Nanobody mutations against a Psychrobacter HicB family antitoxin

The target is a type II toxin-antitoxin system HicB family antitoxin from Psychrobacter.

Target sequence: MSNLYPAKFEECFTEVEHSIGPDYHISDGFVVTFRDVPEANTQGDTFIEAAEMAQDALQTAMEFYDEDNKPRPKPSAAIHGDVMIDINSEVQSD

Starting nanobody, numbered sequentially rather than by an antibody scheme: QVQLVETGGGLVQPGGSLRLSCAASGFNFKDHTMGWARQVPGKGLEWVSYIPTENVFSYQDSVKGRFTISRDNAKSTVYLQMNSLKPEDTAVYYCATDDDYGPFSDENASWGQGTQVTVSS

Predicted starting complex, target first:
Amino acid sequence: MSNLYPAKFEECFTEVEHSIGPDYHISDGFVVTFRDVPEANTQGDTFIEAAEMAQDALQTAMEFYDEDNKPRPKPSAAIHGDVMIDINSEVQSD
Amino acid sequence: QVQLVETGGGLVQPGGSLRLSCAASGFNFKDHTMGWARQVPGKGLEWVSYIPTENVFSYQDSVKGRFTISRDNAKSTVYLQMNSLKPEDTAVYYCATDDDYGPFSDENASWGQGTQVTVSS
């Protein structure tokens, strides 16, 4: 049985003040939000780090539901732009 | 030097299936988002699916439930399983890798040569 949860990735930007010429924005990482499991919201410095952190946070949240003998939140249907996160995979550290 | 080589395209009848593969080299595969885009004849490129990790992935709405993206980091390969194919899926399919700034854009992606998928009676 698949345990896929929709997540929204939003890129964050930091303004970089330029001493000559116009200011510009650089990527300051990503915030990941889960509408079905808001306690698993997280962030990362790169897109891939944010994806890894989001899976870890979601897995941890599901373990707490299981430990408390509460049913896991039901995933909603994905909408445009959602990223799907599968919690059936082994958690690994680099 | 980044290399992306797509295989698995071909001619298939509506309702049929194909599995595309993309062998990657020249970069640290597990540290890159991989993806698929397609170009319908006479139209621009559109994203189909991307996969930053083995467990995190996204699809455009028109292929959800029919296409499945996966990756094998040990083999440096990304796959696209395409089921329930429709004539609208006819396109050249390109494998792509990211620039580490999120979902792909045309300006920042590295691309393969493409493989033709044709869905016709």

Nothing here is measured: all structures and effects on binding are a model's predictions.

1. S58→W, in the binder's CDR2, is predicted to bind more tightly than the starting design. S58 hydrogen-bonds to the backbone of target D82 and rests against V83, where a target loop runs into a strand. Tryptophan gives up the hydrogen bond, keeps V83 and reaches G81. A glycine leaves room for a flat ring to approach the backbone, so the added surface may outweigh the lost bond. This candidate becomes the parent, the design that receives the next mutations.

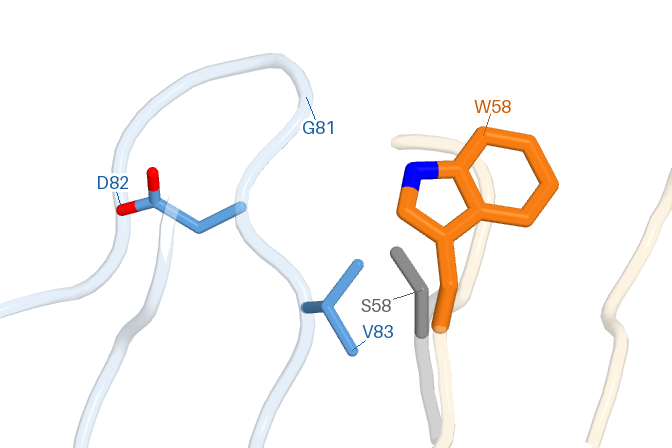
Binder S58→W beside target G81, D82 and V83, with the old side chain in gray, the new one in orange and the target's residues in blue. Dashes in these pictures mark polar contacts in a single prediction; only those that persist from model to model count as bonds in the text.

2. P52→V, also in CDR2, gives a poorer predicted binder. In the parent, P52 sits against F47 and A51 on a target helix. The candidate cannot be placed reliably on the target, so there are no new contacts to compare. Valine is also small and nonpolar, but it lacks the ring that restrains proline's backbone, which may matter in this version of the loop. The parent keeps P52.

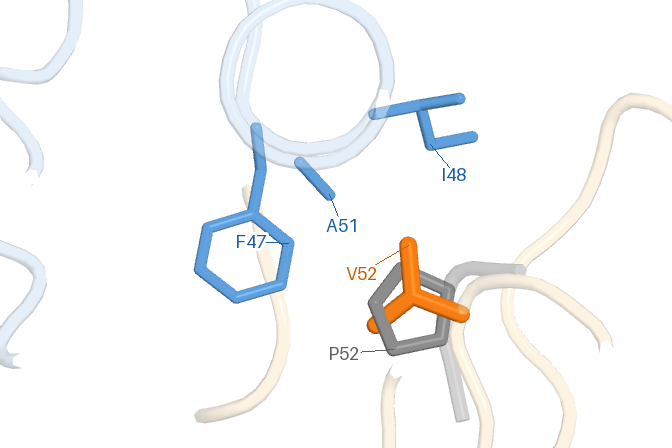
Binder P52→V with target F47, I48 and A51.

3. With F57→I in CDR2, the modelled interaction gets much weaker. F57 lies against target L4 and M84, both in strands, and its backbone hydrogen-bonds to that of M84, as neighbouring strands do in a sheet. No dependable binding geometry emerges with isoleucine. It could in principle make the same backbone bond, so the likelier problem is that a shorter, branched side chain cannot cover L4 and M84 as the phenyl ring does. The mutation is dropped.

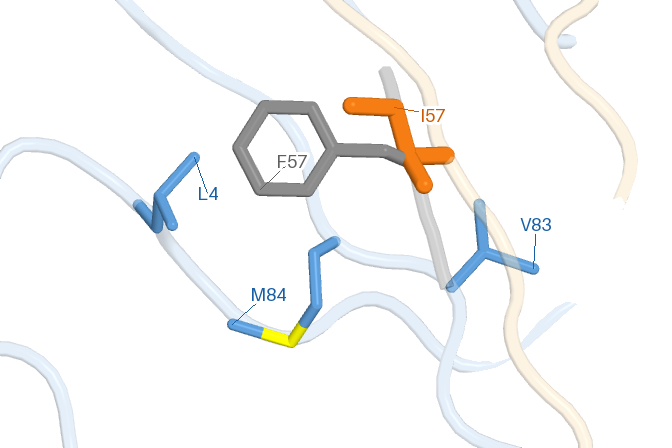
Binder F57→I with target L4, V83 and M84.

4. Y50→E, in CDR2, comes out far behind in the prediction. Y50 meets target F47, one aromatic ring against another, and with glutamate the arrangement of the complex becomes uncertain. A carboxylate is costly to take out of water, and a phenylalanine offers it little in return, which plausibly accounts for the loss. Y50 stays.

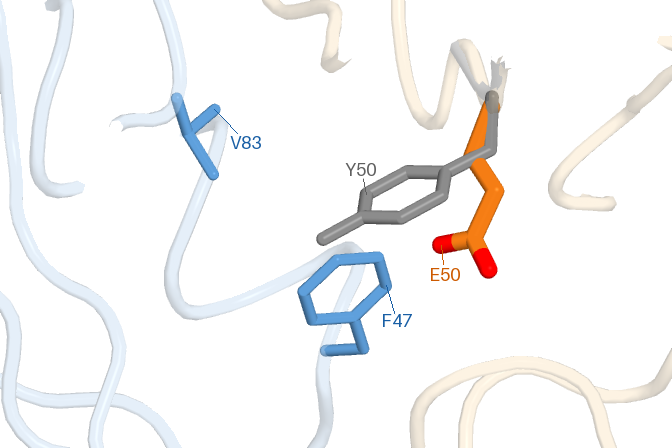
Binder Y50→E with target F47 and V83.

5. The candidate combining D31→N in CDR1 with Y50→R and T53→S in CDR2 is predicted to bind much more weakly. In the parent, D31 only grazes target I48, T53 is at the edge of contact with A51, E52 and Q55, and Y50 lies against F47. The model finds no convincing placement for the candidate. Putting another charge beside F47 is a natural suspect, since the other mutations are conservative, but their effects cannot be separated. None is kept.

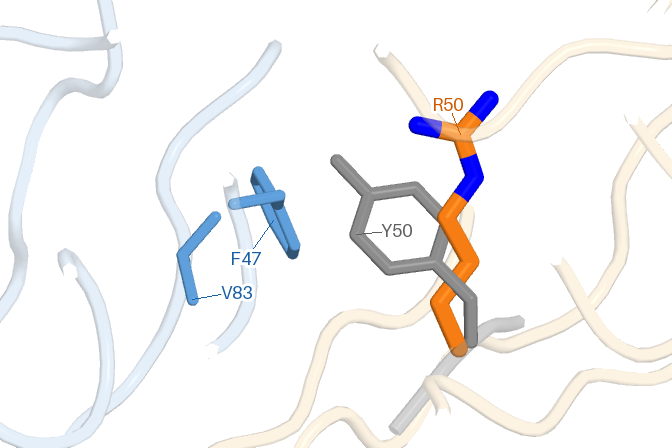
Binder Y50→R with target F47 and V83.

6. K30→F in CDR1, F57→W in CDR2, and G102→L and P103→T in CDR3 together make a far poorer predicted binder. Binder K30 has no lasting contact with the target, and G102 only skims target F30 and F47. The other positions are more engaged, F57 with L4 and M84 and P103 with F47. The new complex is too uncertain to read. Tryptophan may be too large for the place F57 fills, and threonine removes a rigid, nonpolar neighbour of F47, but no single mutation can be blamed. The parent is unchanged.

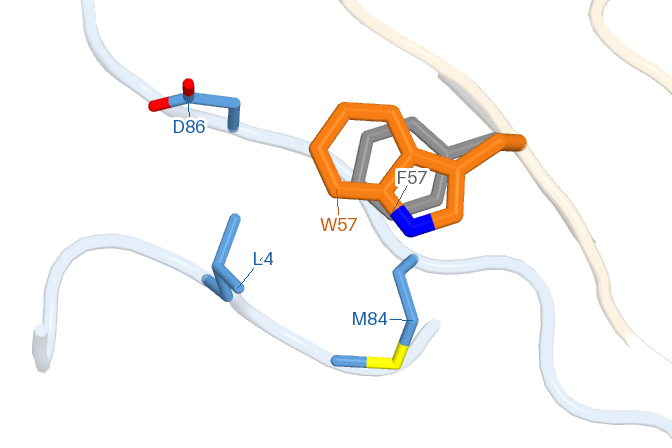
Binder F57→W with target L4, M84 and D86.

7. With T33→V in CDR1, P52→V and N55→R in CDR2, and G102→Y in CDR3, the modelled interaction gets stronger. Position 33 shifts from target F47 to I48, while V52 keeps proline's contacts with F47 and A51 and adds I48. R55 retains the contact with Q55 and the backbone pairing with D86. It loses asparagine's hydrogen bond to S89 but reaches N88, and it gains a salt bridge to D86 and a further hydrogen bond to that residue's backbone. Y102 lies against target F30 and F47, which glycine hardly reached.

Fuller nonpolar cover of the helix and a complementary charge at D86 are both reasonable sources of the gain, though neither is isolated. P52→V was unfavorable alone, so either its effect depends on its neighbours or the other mutations outweigh it. All four pass into the new parent.

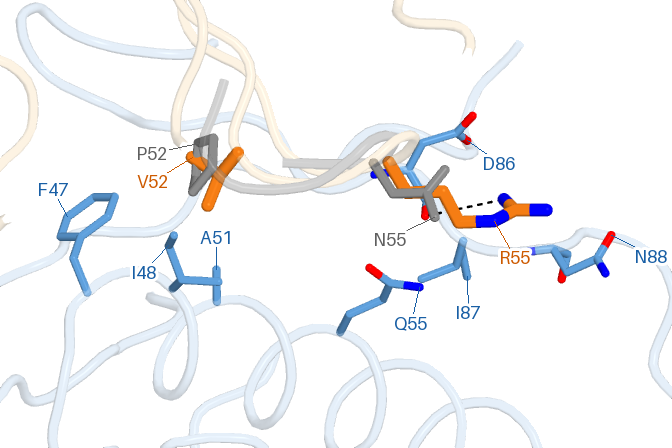
Binder N55→R and P52→V with target F47, I48, A51, Q55, D86, I87 and N88.

8. Y102→L leaves predicted binding about the same. Tyrosine sits firmly against target F30 and F47, whereas leucine makes only glancing contact with them. The looser fit carries no clear cost, which suggests that an aromatic ring is not essential here and that Y102 is not the main source of the preceding gain. The parent retains tyrosine.

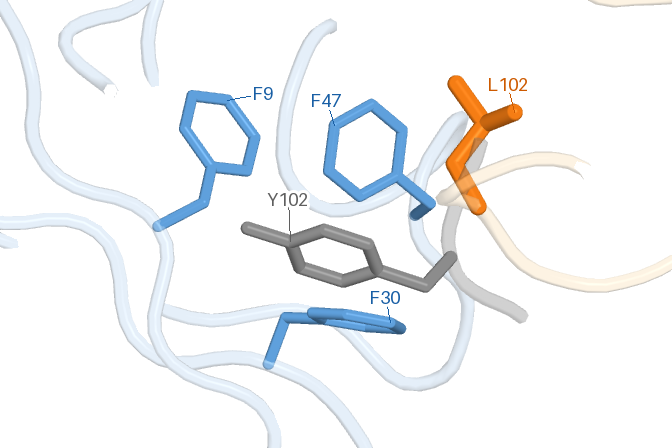
Binder Y102→L with target F9, F30 and F47.

9. Y50→H, F57→V and Y102→V, made together, are predicted to bind far more weakly. The parent's rings cover target F47 from position 50, L4, M84 and D86 from position 57, and F30 and F47 from position 102. Each replacement is smaller, and the candidate settles into no trustworthy orientation. F57→V resembles the unfavorable F57→I and might be enough to cause this, but the mutations are not tested separately. They are discarded.

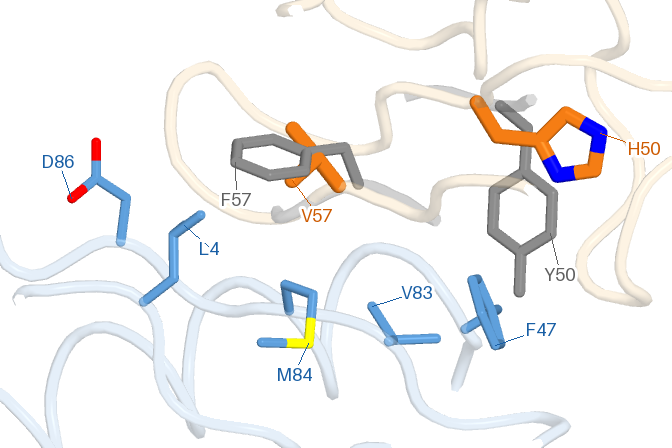
Binder F57→V and Y50→H with target L4, F47, V83, M84 and D86.

10. The combination of R55→W, F57→M and Y102→S falls far behind the parent in the prediction. W55 still touches target Q55 and D86 and keeps the backbone pairing, but loses the salt bridge, the extra hydrogen bond to D86 and the contact with N88. M57 holds on to M84, including the backbone bond, but no longer reaches L4 or D86. S102 keeps F47 and loses F30, and binder T53 loses a hydrogen bond to Q55. Since the backbone pairing survives, it appears insufficient without well-matched side chains around it. The parent stands.

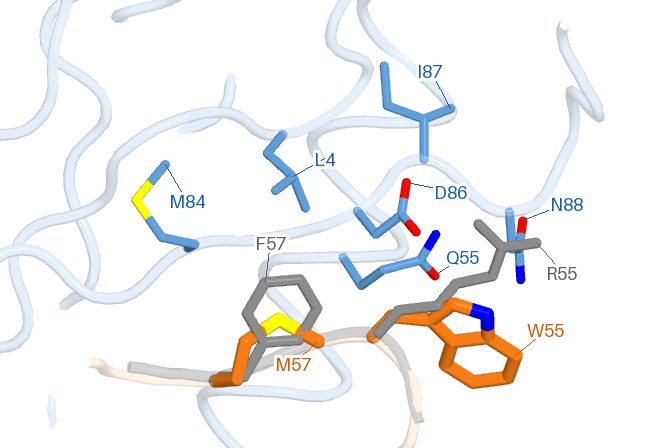
Binder R55→W and F57→M with target L4, Q55, M84, D86, I87 and N88.

11. D31→N, R55→Y and the CDR3 mutation Y101→F yield a poorer predicted binder. N31 brushes target I48 just as aspartate does. F101 leaves tyrosine's partners, target S27 and F30, for F47. Y55 behaves like W55, preserving the backbone pairing and the contacts with Q55 and D86 while giving up the salt bridge, the extra hydrogen bond and N88. The shared losses hint that this acidic spot prefers arginine to a neutral ring, although both candidates carry other mutations. Nothing is carried forward.

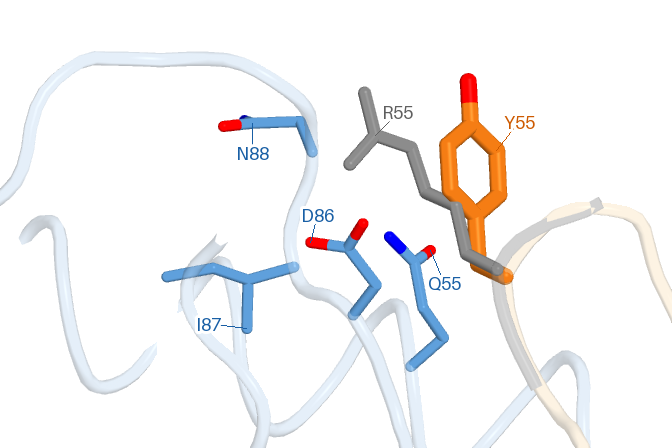
Binder R55→Y with target Q55, D86, I87 and N88.

12. V33→I is predicted to bind more tightly. Valine touches only target I48, and isoleucine, longer by one carbon, spans F47 and I48. In CDR3, binder D100 also gains contact with T46 and backbone hydrogen bonds to F47 and I48. Backbone amides in the first turn of a helix lack partners within it, so they are good sites for a binder to bond to. The better fit at position 33 may help seat CDR3 there. This candidate is the new parent.

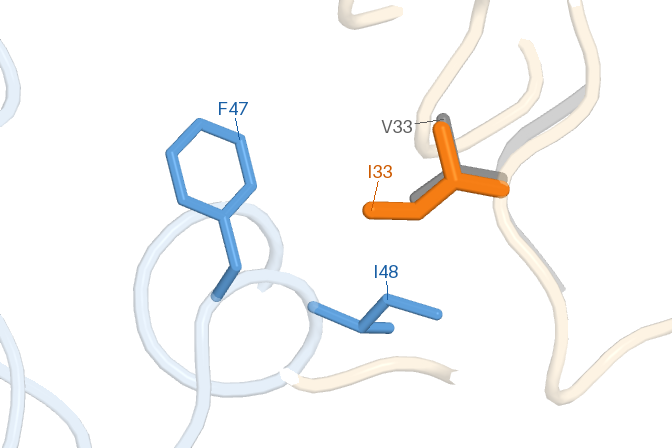
Binder V33→I with target F47 and I48.

13. When Y50→R is made alone, the modelled interaction weakens. Y50 is only lightly in contact with target F47 and V83 in this parent, and arginine has no persistent contact at all. The losses extend to CDR3, where D100 gives up its backbone bonds to F47 and I48 and Y101 its hydrogen bond to target E11. Tyrosine may therefore help support the binding surface beyond what its own contacts suggest. Neither a negative nor a positive charge substitutes for it, and Y50 remains.

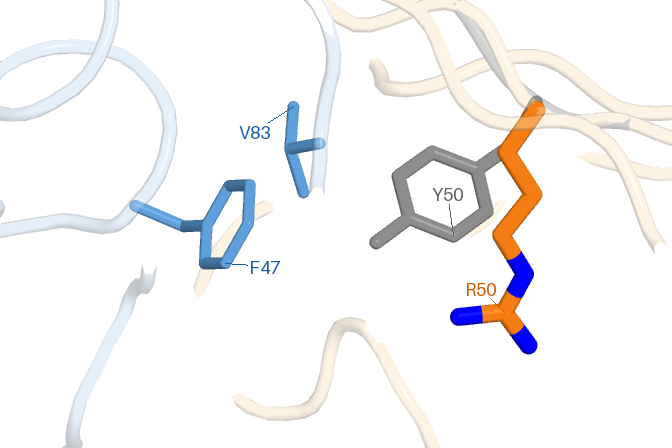
Binder Y50→R with target F47 and V83.

14. I33→K makes a much poorer predicted binder. Isoleucine fits against target F47 and I48, and with lysine the model no longer docks the nanobody with any certainty. A flexible, charged side chain would probably find no partner on this hydrophobic patch, where threonine, valine and isoleucine are all accommodated. The parent keeps I33.

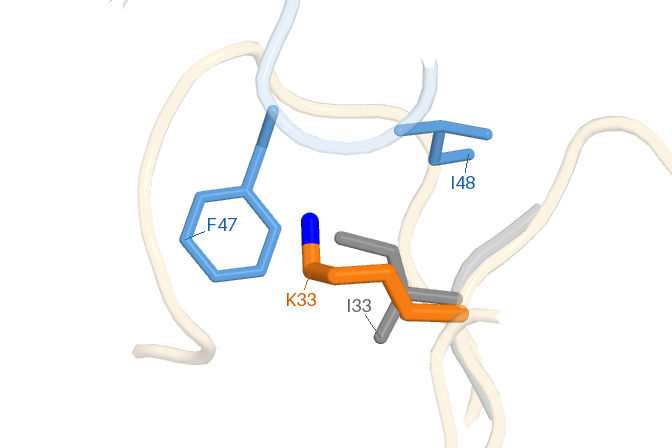
Binder I33→K with target F47 and I48.

15. E54→P and W58→S in CDR2, with Y101→G in CDR3, come out ahead in the prediction. Position 54 makes no sustained target contact before or after. W58 is by now only marginally in touch with target G81 and D82, and serine restores the original hydrogen bond to the D82 backbone and the contact with V83. G101 merely skims target F30 and F47, giving up tyrosine's hydrogen bonds to E11 and S27 and its backbone bond to F47. D100 also loses its backbone bond to I48. Elsewhere, binder R55 gains a hydrogen bond to Q59, V56 meets Q55, and framework D61 meets H80.

The contacts alone do not explain the net gain. Proline may stiffen CDR2, and removing bulk at 58 and 101 may let that loop sit closer, but no mutation can be credited alone. All three enter the parent.

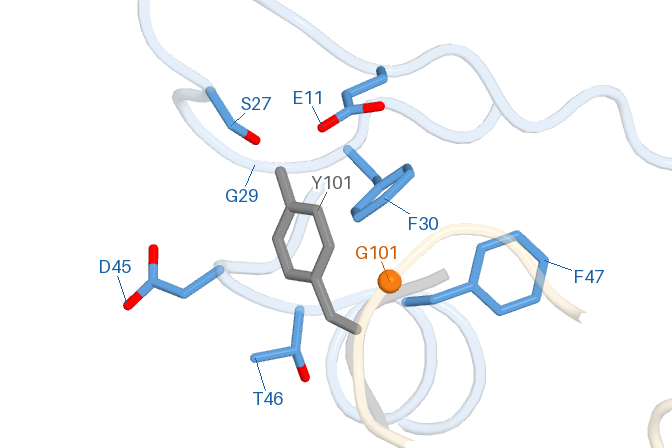
Binder Y101→G with target E11, S27, G29, F30, D45, T46 and F47.

16. With Y102→F, the modelled interaction is essentially unchanged. Phenylalanine keeps tyrosine's contacts with target F30 and F47 and adds F9. The hydroxyl seems dispensable, and the extra contact brings no clear benefit, in keeping with the tolerance for leucine here. Y102 is retained.

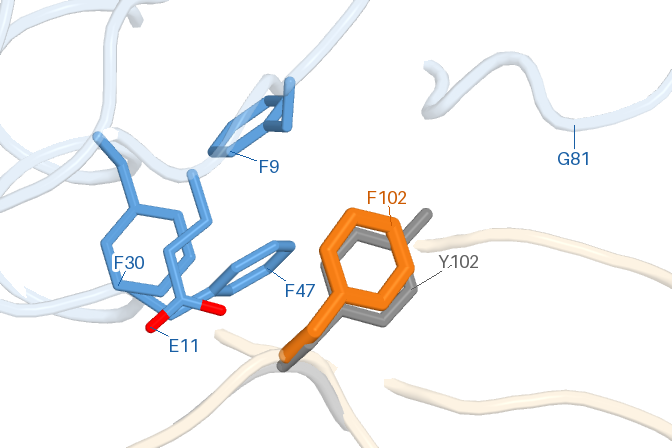
Binder Y102→F with target F9, E11, F30, F47 and G81.

The best design overall is candidate 15, which is predicted to bind far more tightly than the start and has a confidently modelled interface. It carries T33→I, P52→V, E54→P, N55→R, Y101→G and G102→Y, with position 58 back to serine.

Final sequence: QVQLVETGGGLVQPGGSLRLSCAASGFNFKDHIMGWARQVPGKGLEWVSYIVTPRVFSYQDSVKGRFTISRDNAKSTVYLQMNSLKPEDTAVYYCATDDDGYPFSDENASWGQGTQVTVSS

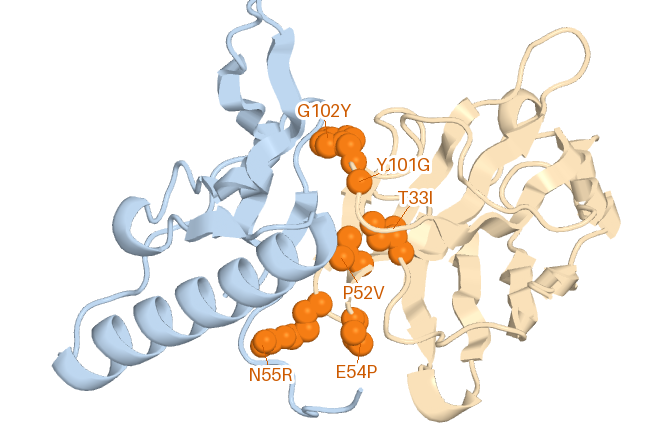
The whole final complex, with the target in pale blue, the binder in pale orange and the side chains that differ from the start as orange spheres.

The predictions favor a binder that covers the hydrophobic helix face at target F47, I48 and A51 and pairs with the neighbouring strand at M84 and D86. On the helix, they favor isoleucine at binder position 33 and tyrosine at 50, supported by V52, Y102 and P103 and by a backbone bond from D100 to F47. Valine at 52 succeeds only alongside other mutations, while 102 accepts tyrosine, phenylalanine or leucine about equally.

Along the strand, the preferred residue at binder 57 is phenylalanine, covering target L4 and M84, with V56 against A51 and I85. Arginine is favored at 55, though only tested in combinations. It forms a salt bridge with D86 in earlier parents and hydrogen-bonds to Q59 in the final design. Position 58 can take serine or tryptophan depending on its surroundings, and 101 needs no large side chain in the final setting.

The predictions argue against charges at binder 33 or 50, against replacing F57, and, less firmly, against aromatic rings at 55.